# Side-chain replacements in a minibinder for a bdelloid LIM domain protein

The target was a LIM zinc-binding domain-containing protein from Bdelloidea.

Target sequence: MSSKCFYCERVFVNGDRKSKYNNLEYHQECFRCSTCNQPIKQSFYNLGNDEYRCSDCQKKLDVVIKCARCSQEIEDGSYIEYKGEPVHANCFACYSCEQLLGKMLYVEHDDQPYCVPCHMEQFAQACAVCQRSFPPGTSTRKFGDQYFHIECFRCFHCGKIILTKNYVINDDQQRVCDMCSSIS

Starting minibinder sequence: MRLYDAVLAPGGLAGMSEEKKRAAVAELEAYAERRGVTPEDIERFSEQARIFRRRAARRYPDDEELLGEAVFAFFYYLLGTVRARRPPERPQ

Predicted starting complex, target first:
């Protein structure tokens, strides 16, 4: 099957010089930097989506990169972007315990990153009935300073889930649904 | 990685009977399914689980059952954070 240049879509002929990358072939003059549009003759960077940047253009972009946490220059190009700012992989740490977060999941609180153990320990609310902590985004019922799972917020008398805001608190500080409280 | 392997990695739910371990893992697996947790997500959990268990063991040094319950509660919480995001890595 005749091969063709990925950029210009013309079939290669005898004498054409080729560059090959990701199983795609290009005329030498068709493999170009997406930034300066000059043919790439030496090392380059893969930007994804079949786009590439020559080393000279990348150096211009990299010259002023400083870590937002330690203010030192990031020289090796290996960094984490956090809230639009570059951070060394070794500077991206839990705000509370300084555990390096690297490739780990993390949770934010007041725009600061935390490891999951610290986030659970310091900020998680727990169900007043079952004592399990609520993961972020859990739907809850709130009463006073206490939080409850939807399925744990039940009438003391009938045991059914209280789905409304209409309930009463008896003398023993127990929740009673409006049906049970209205029976005389 | 399977959630079973992550939860029962060395020291996992050691204070629980085998029946209780199976029930706990089944509950966590059902929750993970509801949250849309992938096997890739579970592989990212293993280091955090190791960190948590080490800290919990120092907090509850003489009670393996309480340690097991704390590890279970942590996995439940961790699965609920599946949408917590890591910063994307930049290409070299």
């Amino acid at each position: 099957m005749s091969s063709k240049c990925f950029y210009c879509e013309r079939v290669f002929v005898n004498g054409d010089r080729k560059s090959k990358y990701n199983n795609l072939e290009y005329h030498q003059e068709c493999f170009r930097c997406s930034t300066c549009n000059q043919p790439i003759k030496q090392s380059f960077y893969n930007l994804g989506n079949d786009e590439y940047r020559c080393s000279d253009c990348q150096k211009k972009l990299d010259v002023v990169i400083k870590c937002a946490r330690c203010s030192q220059e990031i020289e090796d190009g290996s960094y984490i972007e956090y809230k639009g700012e570059p951070v060394h992989a070794n500077c991206f740490a839990c705000y509370s315990c300084e555990q390096l977060l690297g490739k780990m999941l993390y949770v934010e609180h007041d725009d600061q990153p935390y490891c999951v153990p610290c986030h659970m320990e310091q900020f998680a609310q727990a169900c007043a009935v079952c004592q399990r902590s609520f993961p972020p985004g859990t739907s809850t019922r709130k009463f006073g300073d206490q939080y409850f799972h939807i399925e744990c917020f039940r009438c003391f008398h009938c045991g059914k889930i209280i789905l409304t805001k209409n309930y009463v608190i008896n003398d023993d500080q127990q929740r009673v649904c409006d049906m049970c409280s209205s029976i005389s | 990685m399977r959630l079973y392997d992550a939860v029962l990695a060395p020291g996992g739910l050691a204070g629980m009977s085998e029946e209780k371990k199976r029930a706990a893992v089944a509950e966590l697996e059902a929750y993970a399914e509801r949250r849309g947790v992938t096997p890739e997500d579970i592989e990212r959990f293993s280091e955090q689980a190791r960190i948590f268990r080490r800290r919990a063991a120092r907090r509850y040094p003489d009670d393996e059952e309480l340690l097991g319950e704390a590890v279970f509660a942590f996995f439940y919480y961790l699965l609920g954070t599946v949408r917590a995001r890591r910063p994307p890595e930049r290409p070299q």

All structures and effects on binding described here came from computer modelling, not from measurement.

## Step 1: R85V

With R85V, the binder ranked higher than the starting design. Arg85, in the loop after its fourth helix, had only grazed the target's Tyr106, whereas valine settled against the target's Leu105. The neighbouring binder residue, Arg86, also gained a backbone hydrogen bond to Tyr106, although a salt bridge from binder Arg59 to target Glu121 was lost. A compact nonpolar side chain probably suited the leucine surface better than a long, charged one. This variant became the template, the best design so far and the basis for the next comparison.

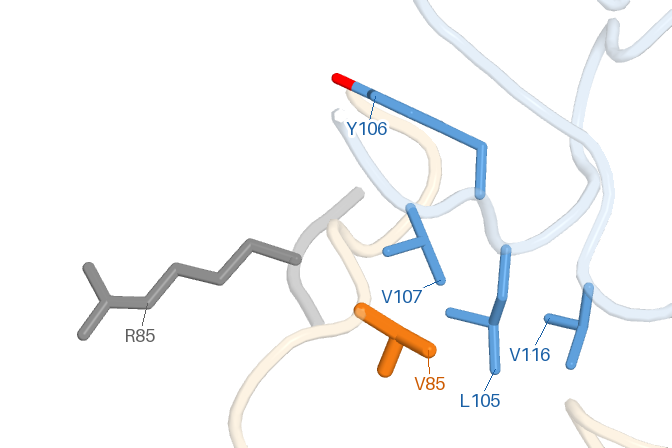
R85V near target Leu105 and Tyr106, with the old binder laid onto the new pose; the old side chain is gray, the new one orange and the target's residues blue. These views use one predicted model apiece and draw its polar contacts as dashes; the text follows the consensus of the predictions, so the two can differ.

## Step 2: R86I

The R86I variant scored below the template and was set aside. In the binder's loop, Arg86 had lain against target Tyr106, hydrogen-bonded to its backbone and formed a salt bridge with target Glu108. Isoleucine kept only a faint touch on Tyr106. Since even the backbone bond disappeared, a side chain that branches close to the main chain may have kept the loop from lying flush against the target.

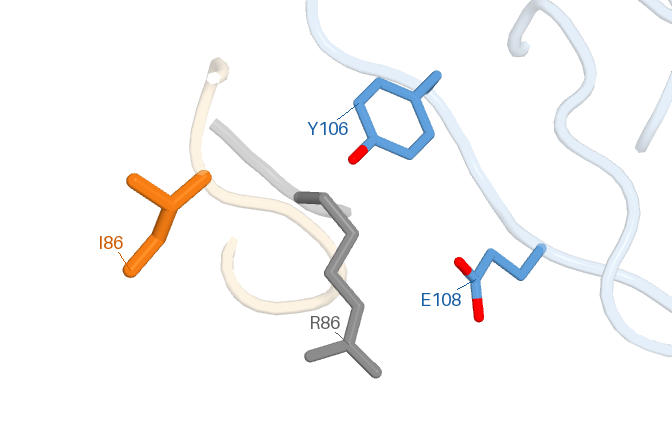
R86I with target Tyr106 and Glu108.

## Step 3: F52L and R55E

Together, F52L and R55E ranked far worse, and neither was kept. In the third helix of the template, Phe52 had rested on target Pro117 and Arg55 on target Cys97. The variant could not be docked with confidence, so its contacts were unknown. Losing an aromatic ring against proline or reversing a charge could each have been costly, but the pair did not separate these effects.

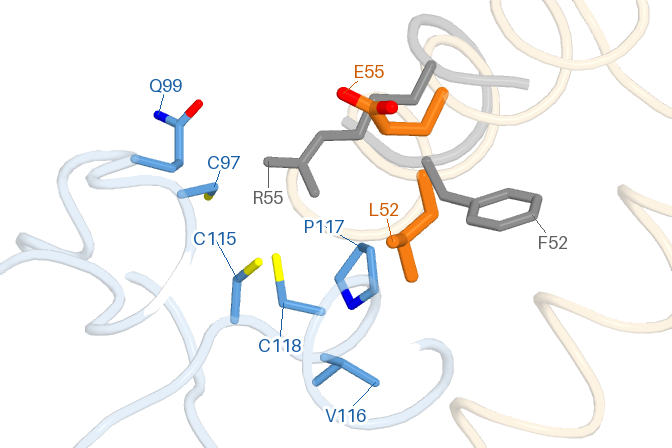
F52L and R55E near target Pro117 and Cys97, with the variant laid onto the earlier design's pose.

## Step 4: A73F

Predicted binding was reduced by A73F, leaving the template as it was. Ala73, on the binder's fourth helix, had hardly reached target Met120. Phenylalanine extended to target Arg132, while binder Phe52 gained contact with Met120 and binder Pro88 lost contact with target Met104. These changes did not clearly explain the decline, though a bulky ring may have fitted this spot poorly.

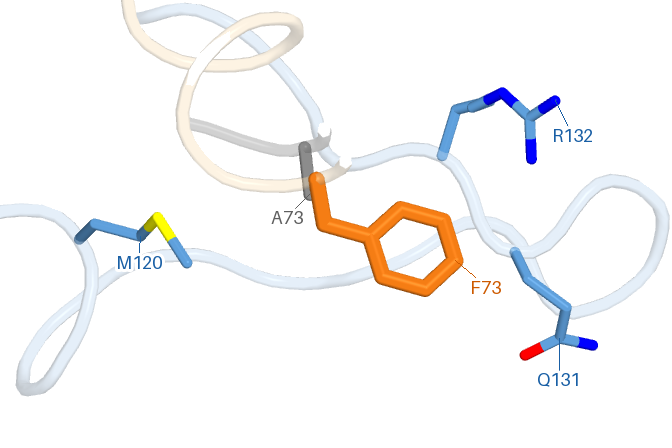
A73F with target Met120, Gln131 and Arg132.

## Step 5: T81V and V85L

The combination of T81V and V85L ranked about level with the template and was not adopted. In the binder's fourth helix, valine met target Pro136 just as Thr81 had, and in the loop, leucine took over Val85's contact with target Leu105. Unless the two effects cancelled, neither the threonine hydroxyl nor the exact size of the nonpolar group at position 85 mattered much.

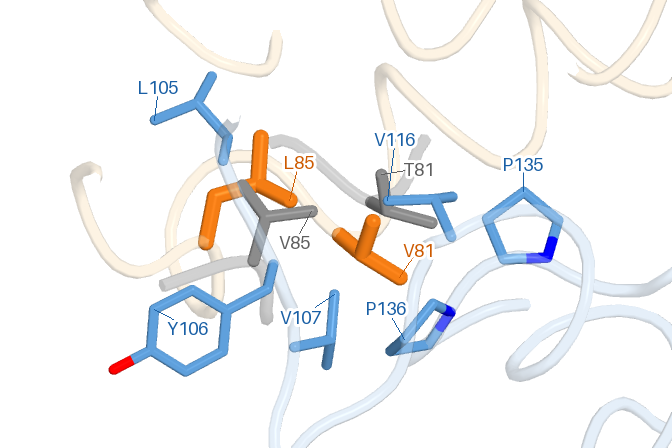
T81V and V85L near target Pro136 and Leu105.

## Step 6: Q48E

Q48E ranked lower and was discarded. From the binder's third helix, Gln48 had packed against target Met104 and Val116 and hydrogen-bonded to the backbones of target Leu105 and Val116. Glutamate still lay against Met104 and bonded to Leu105, but lost Val116, and nearby binder residues Glu47, Ile51 and Arg55 each lost a contact. Glutamine's amide can both donate and accept hydrogen bonds, whereas a carboxylate only accepts. That difference, along with a charge in nonpolar surroundings, probably explained the cost.

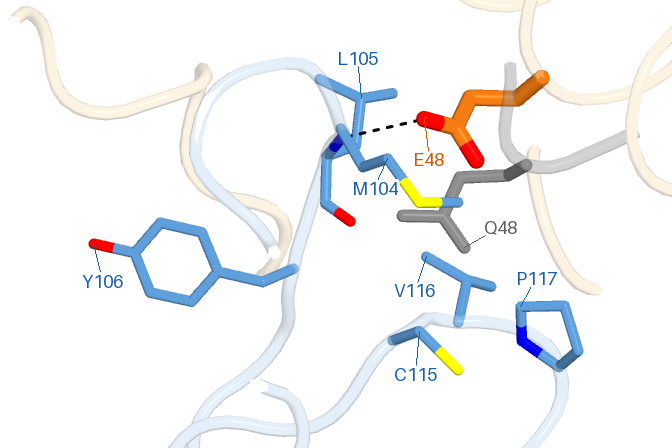
Q48E with target Met104, Leu105 and Val116.

## Step 7: V85A

Predicted binding was essentially unchanged by V85A, so the template retained valine. Alanine's single methyl group still reached target Leu105 from the binder's loop. With alanine, valine and, in a paired replacement, leucine all faring alike, the earlier gain probably owed more to exchanging arginine for something nonpolar than to valine's particular shape.

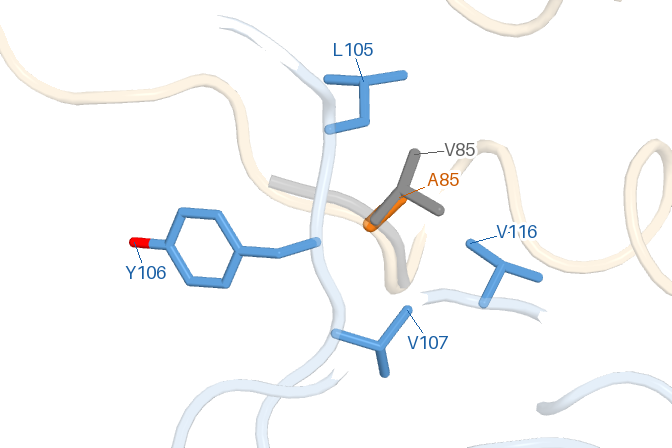
V85A with target Leu105 and Tyr106.

## Step 8: A73N

The binder carrying A73N scored above the template and replaced it. Where alanine had merely brushed target Met120, asparagine hydrogen-bonded to both the backbone and the side chain of target Ser133. Binder Tyr76 also reached target His149, and binder Phe52 reached Met120, while binder Thr81 left target Pro136. A short amide seemed well matched to the polar groups of this target loop, with which phenylalanine had made no such bonds.

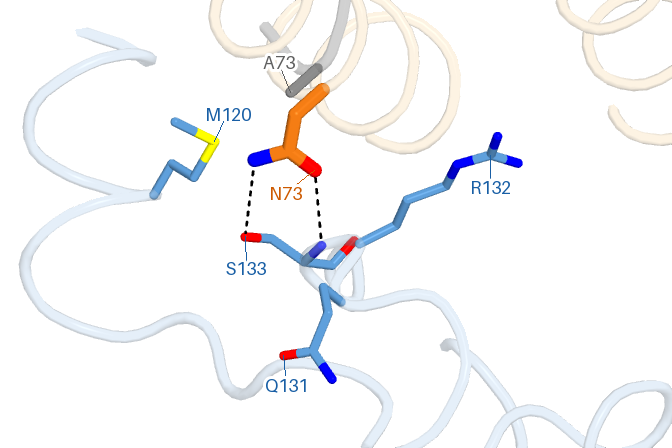
A73N with target Met120, Arg132 and Ser133.

## Step 9: N73W

N73W scored far below the new template, and asparagine stayed. The replacement removed the amide that had linked the binder's fourth helix to target Ser133, and no reliable binding arrangement emerged. Taken with the phenylalanine result, this suggested that position 73 was a poor place for large aromatic rings.

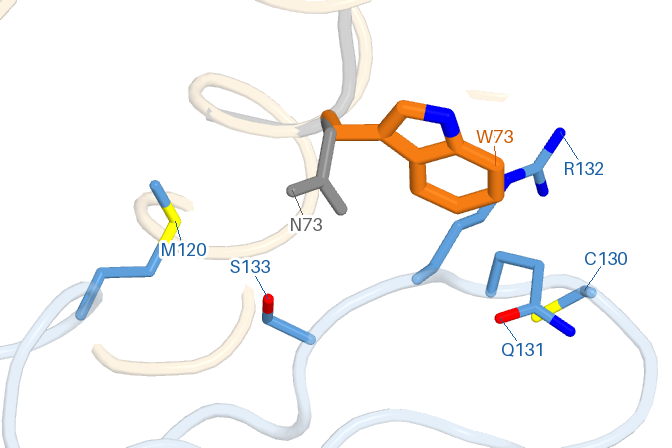
N73W near target Arg132 and Ser133, with the variant laid onto the earlier design's pose.

## Step 10: Q48R

Predicted binding was greatly reduced by Q48R, which was dropped. The variant's placement was too uncertain to assign contacts. Arginine is longer than glutamine and positively charged, so it probably could not fit between target Met104 and Val116 while reproducing the bonds to the target's backbone.

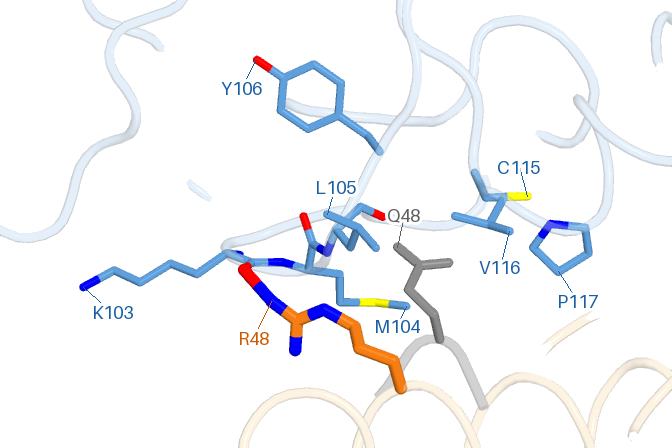
Q48R with target Met104, Leu105 and Val116.

## Step 11: Y77W

With Y77W, the design ranked much lower, and the template was retained. Tyr77, on the binder's fourth helix, had nestled among target Val116, Met120, Ala124 and the stretch from Ser133 to Pro136, and had hydrogen-bonded to target His119. Tryptophan stayed in this pocket but lost the hydrogen bond and the contacts with Val116 and Ser133. Binder Asn73 also lost hydrogen bonding to Ser133. The pocket appeared to suit tyrosine's size and hydroxyl, and the larger ring probably disturbed its neighbours.

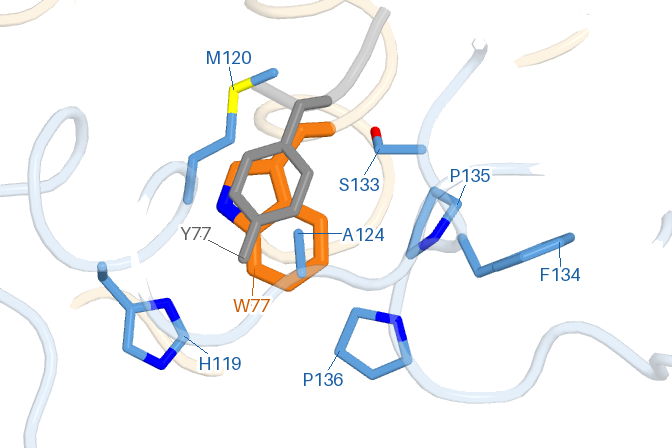
Y77W among target His119, Met120, Ala124 and Ser133 to Pro136.

## Step 12: Y76F and P88V

Y76F combined with P88V ranked worse, and both were left behind. On the binder's fourth helix, phenylalanine kept Tyr76's contact with target Arg132 but lost target His149, including the hydrogen bond. In the loop, Pro88 had touched target Lys103 and Met104, whereas valine lay against target Ile80, Phe92, Gly102 and Tyr106. Binder Glu89 meanwhile lost its contacts with Ile80, Phe92 and Tyr106. Either the missing hydroxyl or the rearranged tail could have been responsible.

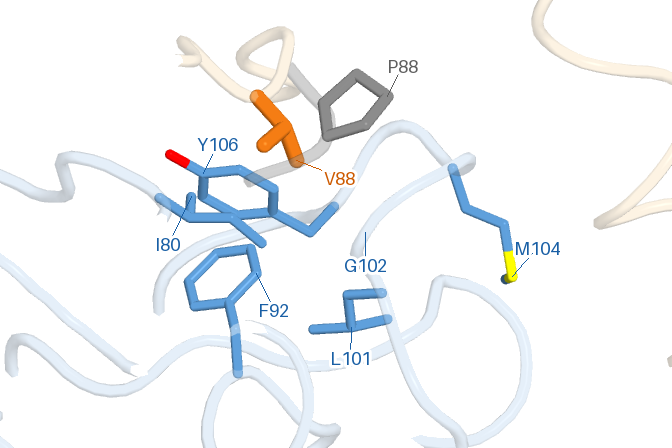
P88V near target Ile80, Phe92, Gly102 and Tyr106, with the old binder laid onto the new pose.

## Step 13: Y31F and F74Y

The variant with Y31F and F74Y scored well below the template, by a wide margin, and was rejected. Tyr31, in the binder's second helix, had only skimmed target Pro135, while Phe74, in the fourth, had covered target Val116, Pro117 and Met120. The variant had no dependable docked structure. An added hydroxyl against that nonpolar patch was a plausible cause, but an effect of Y31F, perhaps on the binder's own fold, could not be excluded.

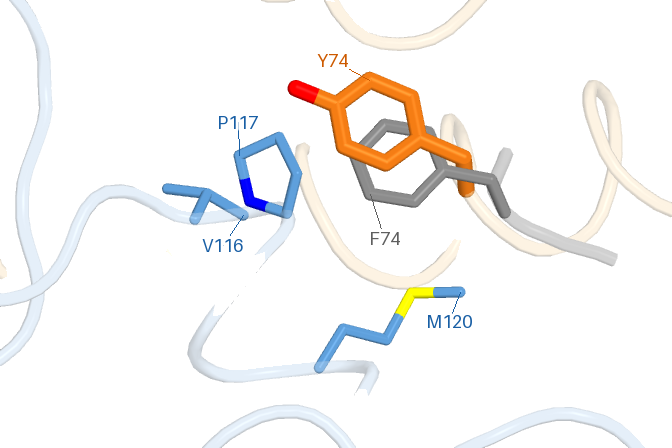
F74Y with target Val116, Pro117 and Met120.

## Step 14: P91V and Q92Y

Predicted binding was reduced when P91V and Q92Y were made together, so the template stood. Both lay at the binder's C-terminal end, beside a target strand. Valine, like proline, made only glancing contact around target Ser78 and Tyr79. Tyrosine preserved Gln92's packing and hydrogen bonds with target Tyr79 and Glu81. Such similar contacts offered no clear explanation for the outcome.

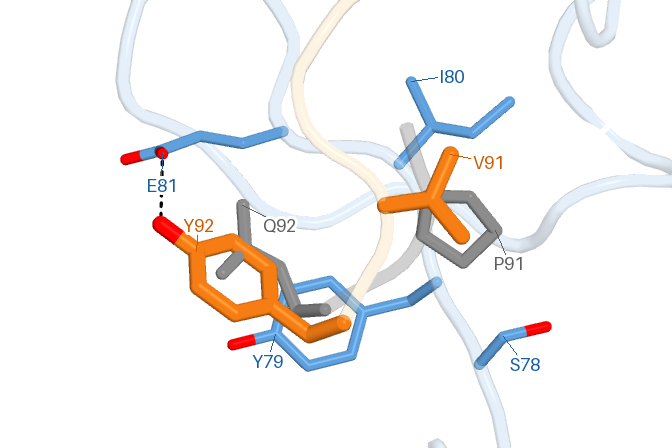
P91V and Q92Y beside target Ser78 to Glu81.

## Step 15: R86K

R86K ranked neither better nor worse to any real degree, and arginine remained. Lysine kept the loop's packing against target Tyr106 and Glu108 and the backbone hydrogen bond to Tyr106. It lost the salt bridge to Glu108, but also avoided arginine's close approach to the like-charged target Lys83. Comparison with isoleucine suggested that holding the loop against Tyr106 mattered more than the salt bridge.

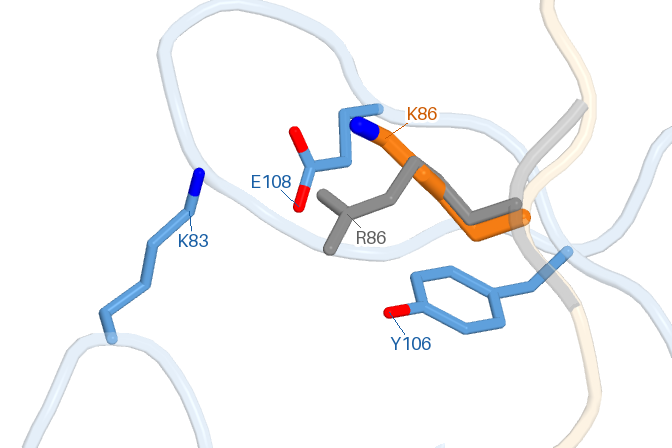
R86K with target Lys83, Tyr106 and Glu108.

## Step 16: F72M and P91R

Predicted binding was improved by F72M with P91R, and both entered the template. On the binder's fourth helix, Phe72 had leaned on target Arg132, whereas methionine had no persistent partner. In the tail, Pro91 had scarcely touched the target, but arginine packed against target Tyr79 and Glu81, made a backbone hydrogen bond with the former and formed a salt bridge with the latter. Binder Tyr76 lost its hold on target His149. Unlike proline, arginine has a backbone NH available for strand pairing, and its charge complemented the glutamate. This made P91R an appealing explanation, but neither replacement was tested alone.

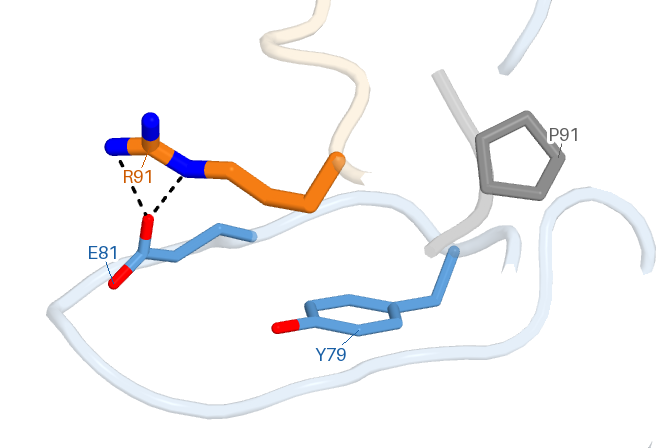
P91R with target Tyr79 and Glu81, with the old binder laid onto the new pose.

## Step 17: Q48K

Q48K ranked far lower than the template and was not kept. As with arginine, the variant found no trustworthy position on the target. Lysine's charged tip can only donate hydrogen bonds, and probably could not stand in for the amide that linked the binder's third helix to target Leu105 and Val116.

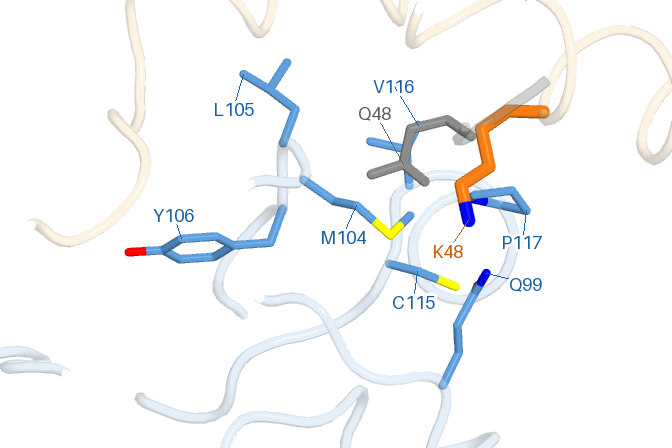
Q48K with target Met104, Leu105 and Val116.

## The resulting design

The best design overall carried F72M, A73N, R85V and P91R. It ranked far above the starting binder, and its interface was predicted with confidence.

Final sequence: MRLYDAVLAPGGLAGMSEEKKRAAVAELEAYAERRGVTPEDIERFSEQARIFRRRAARRYPDDEELLGEAVMNFFYYLLGTVRAVRPPERRQ

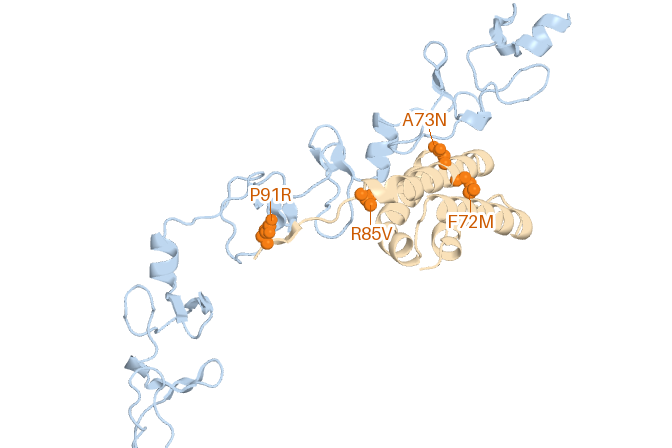
The whole final complex, with the target pale blue, the binder pale orange and the side chains that differ from the start as orange spheres.

## What the predictions favored for this target

The predictions favored two anchors on the binder's helices: glutamine at position 48, bonded to the backbones of target Leu105 and Val116, and tyrosine at 77, filling the pocket beside target His119. Around them, binder Phe52 and Phe74 covered the nonpolar patch at target Pro117, although each was replaced only as part of a pair. Position 73 did best with a small polar amide that could reach target Ser133.

Beyond the helices, the preferred binder had a nonpolar residue at 85 against target Leu105, and arginine or lysine at 86 along target Tyr106. Arginine at 91, introduced together with methionine at 72, paired the tail with the target strand at Tyr79 and Glu81.

The replacements to avoid were charged residues at binder position 48, large aromatics at 73, tryptophan at 77 and isoleucine at 86. Across these positions, the predictions favored preserving well-placed hydrogen bonds, often to the target's backbone, over adding bulk.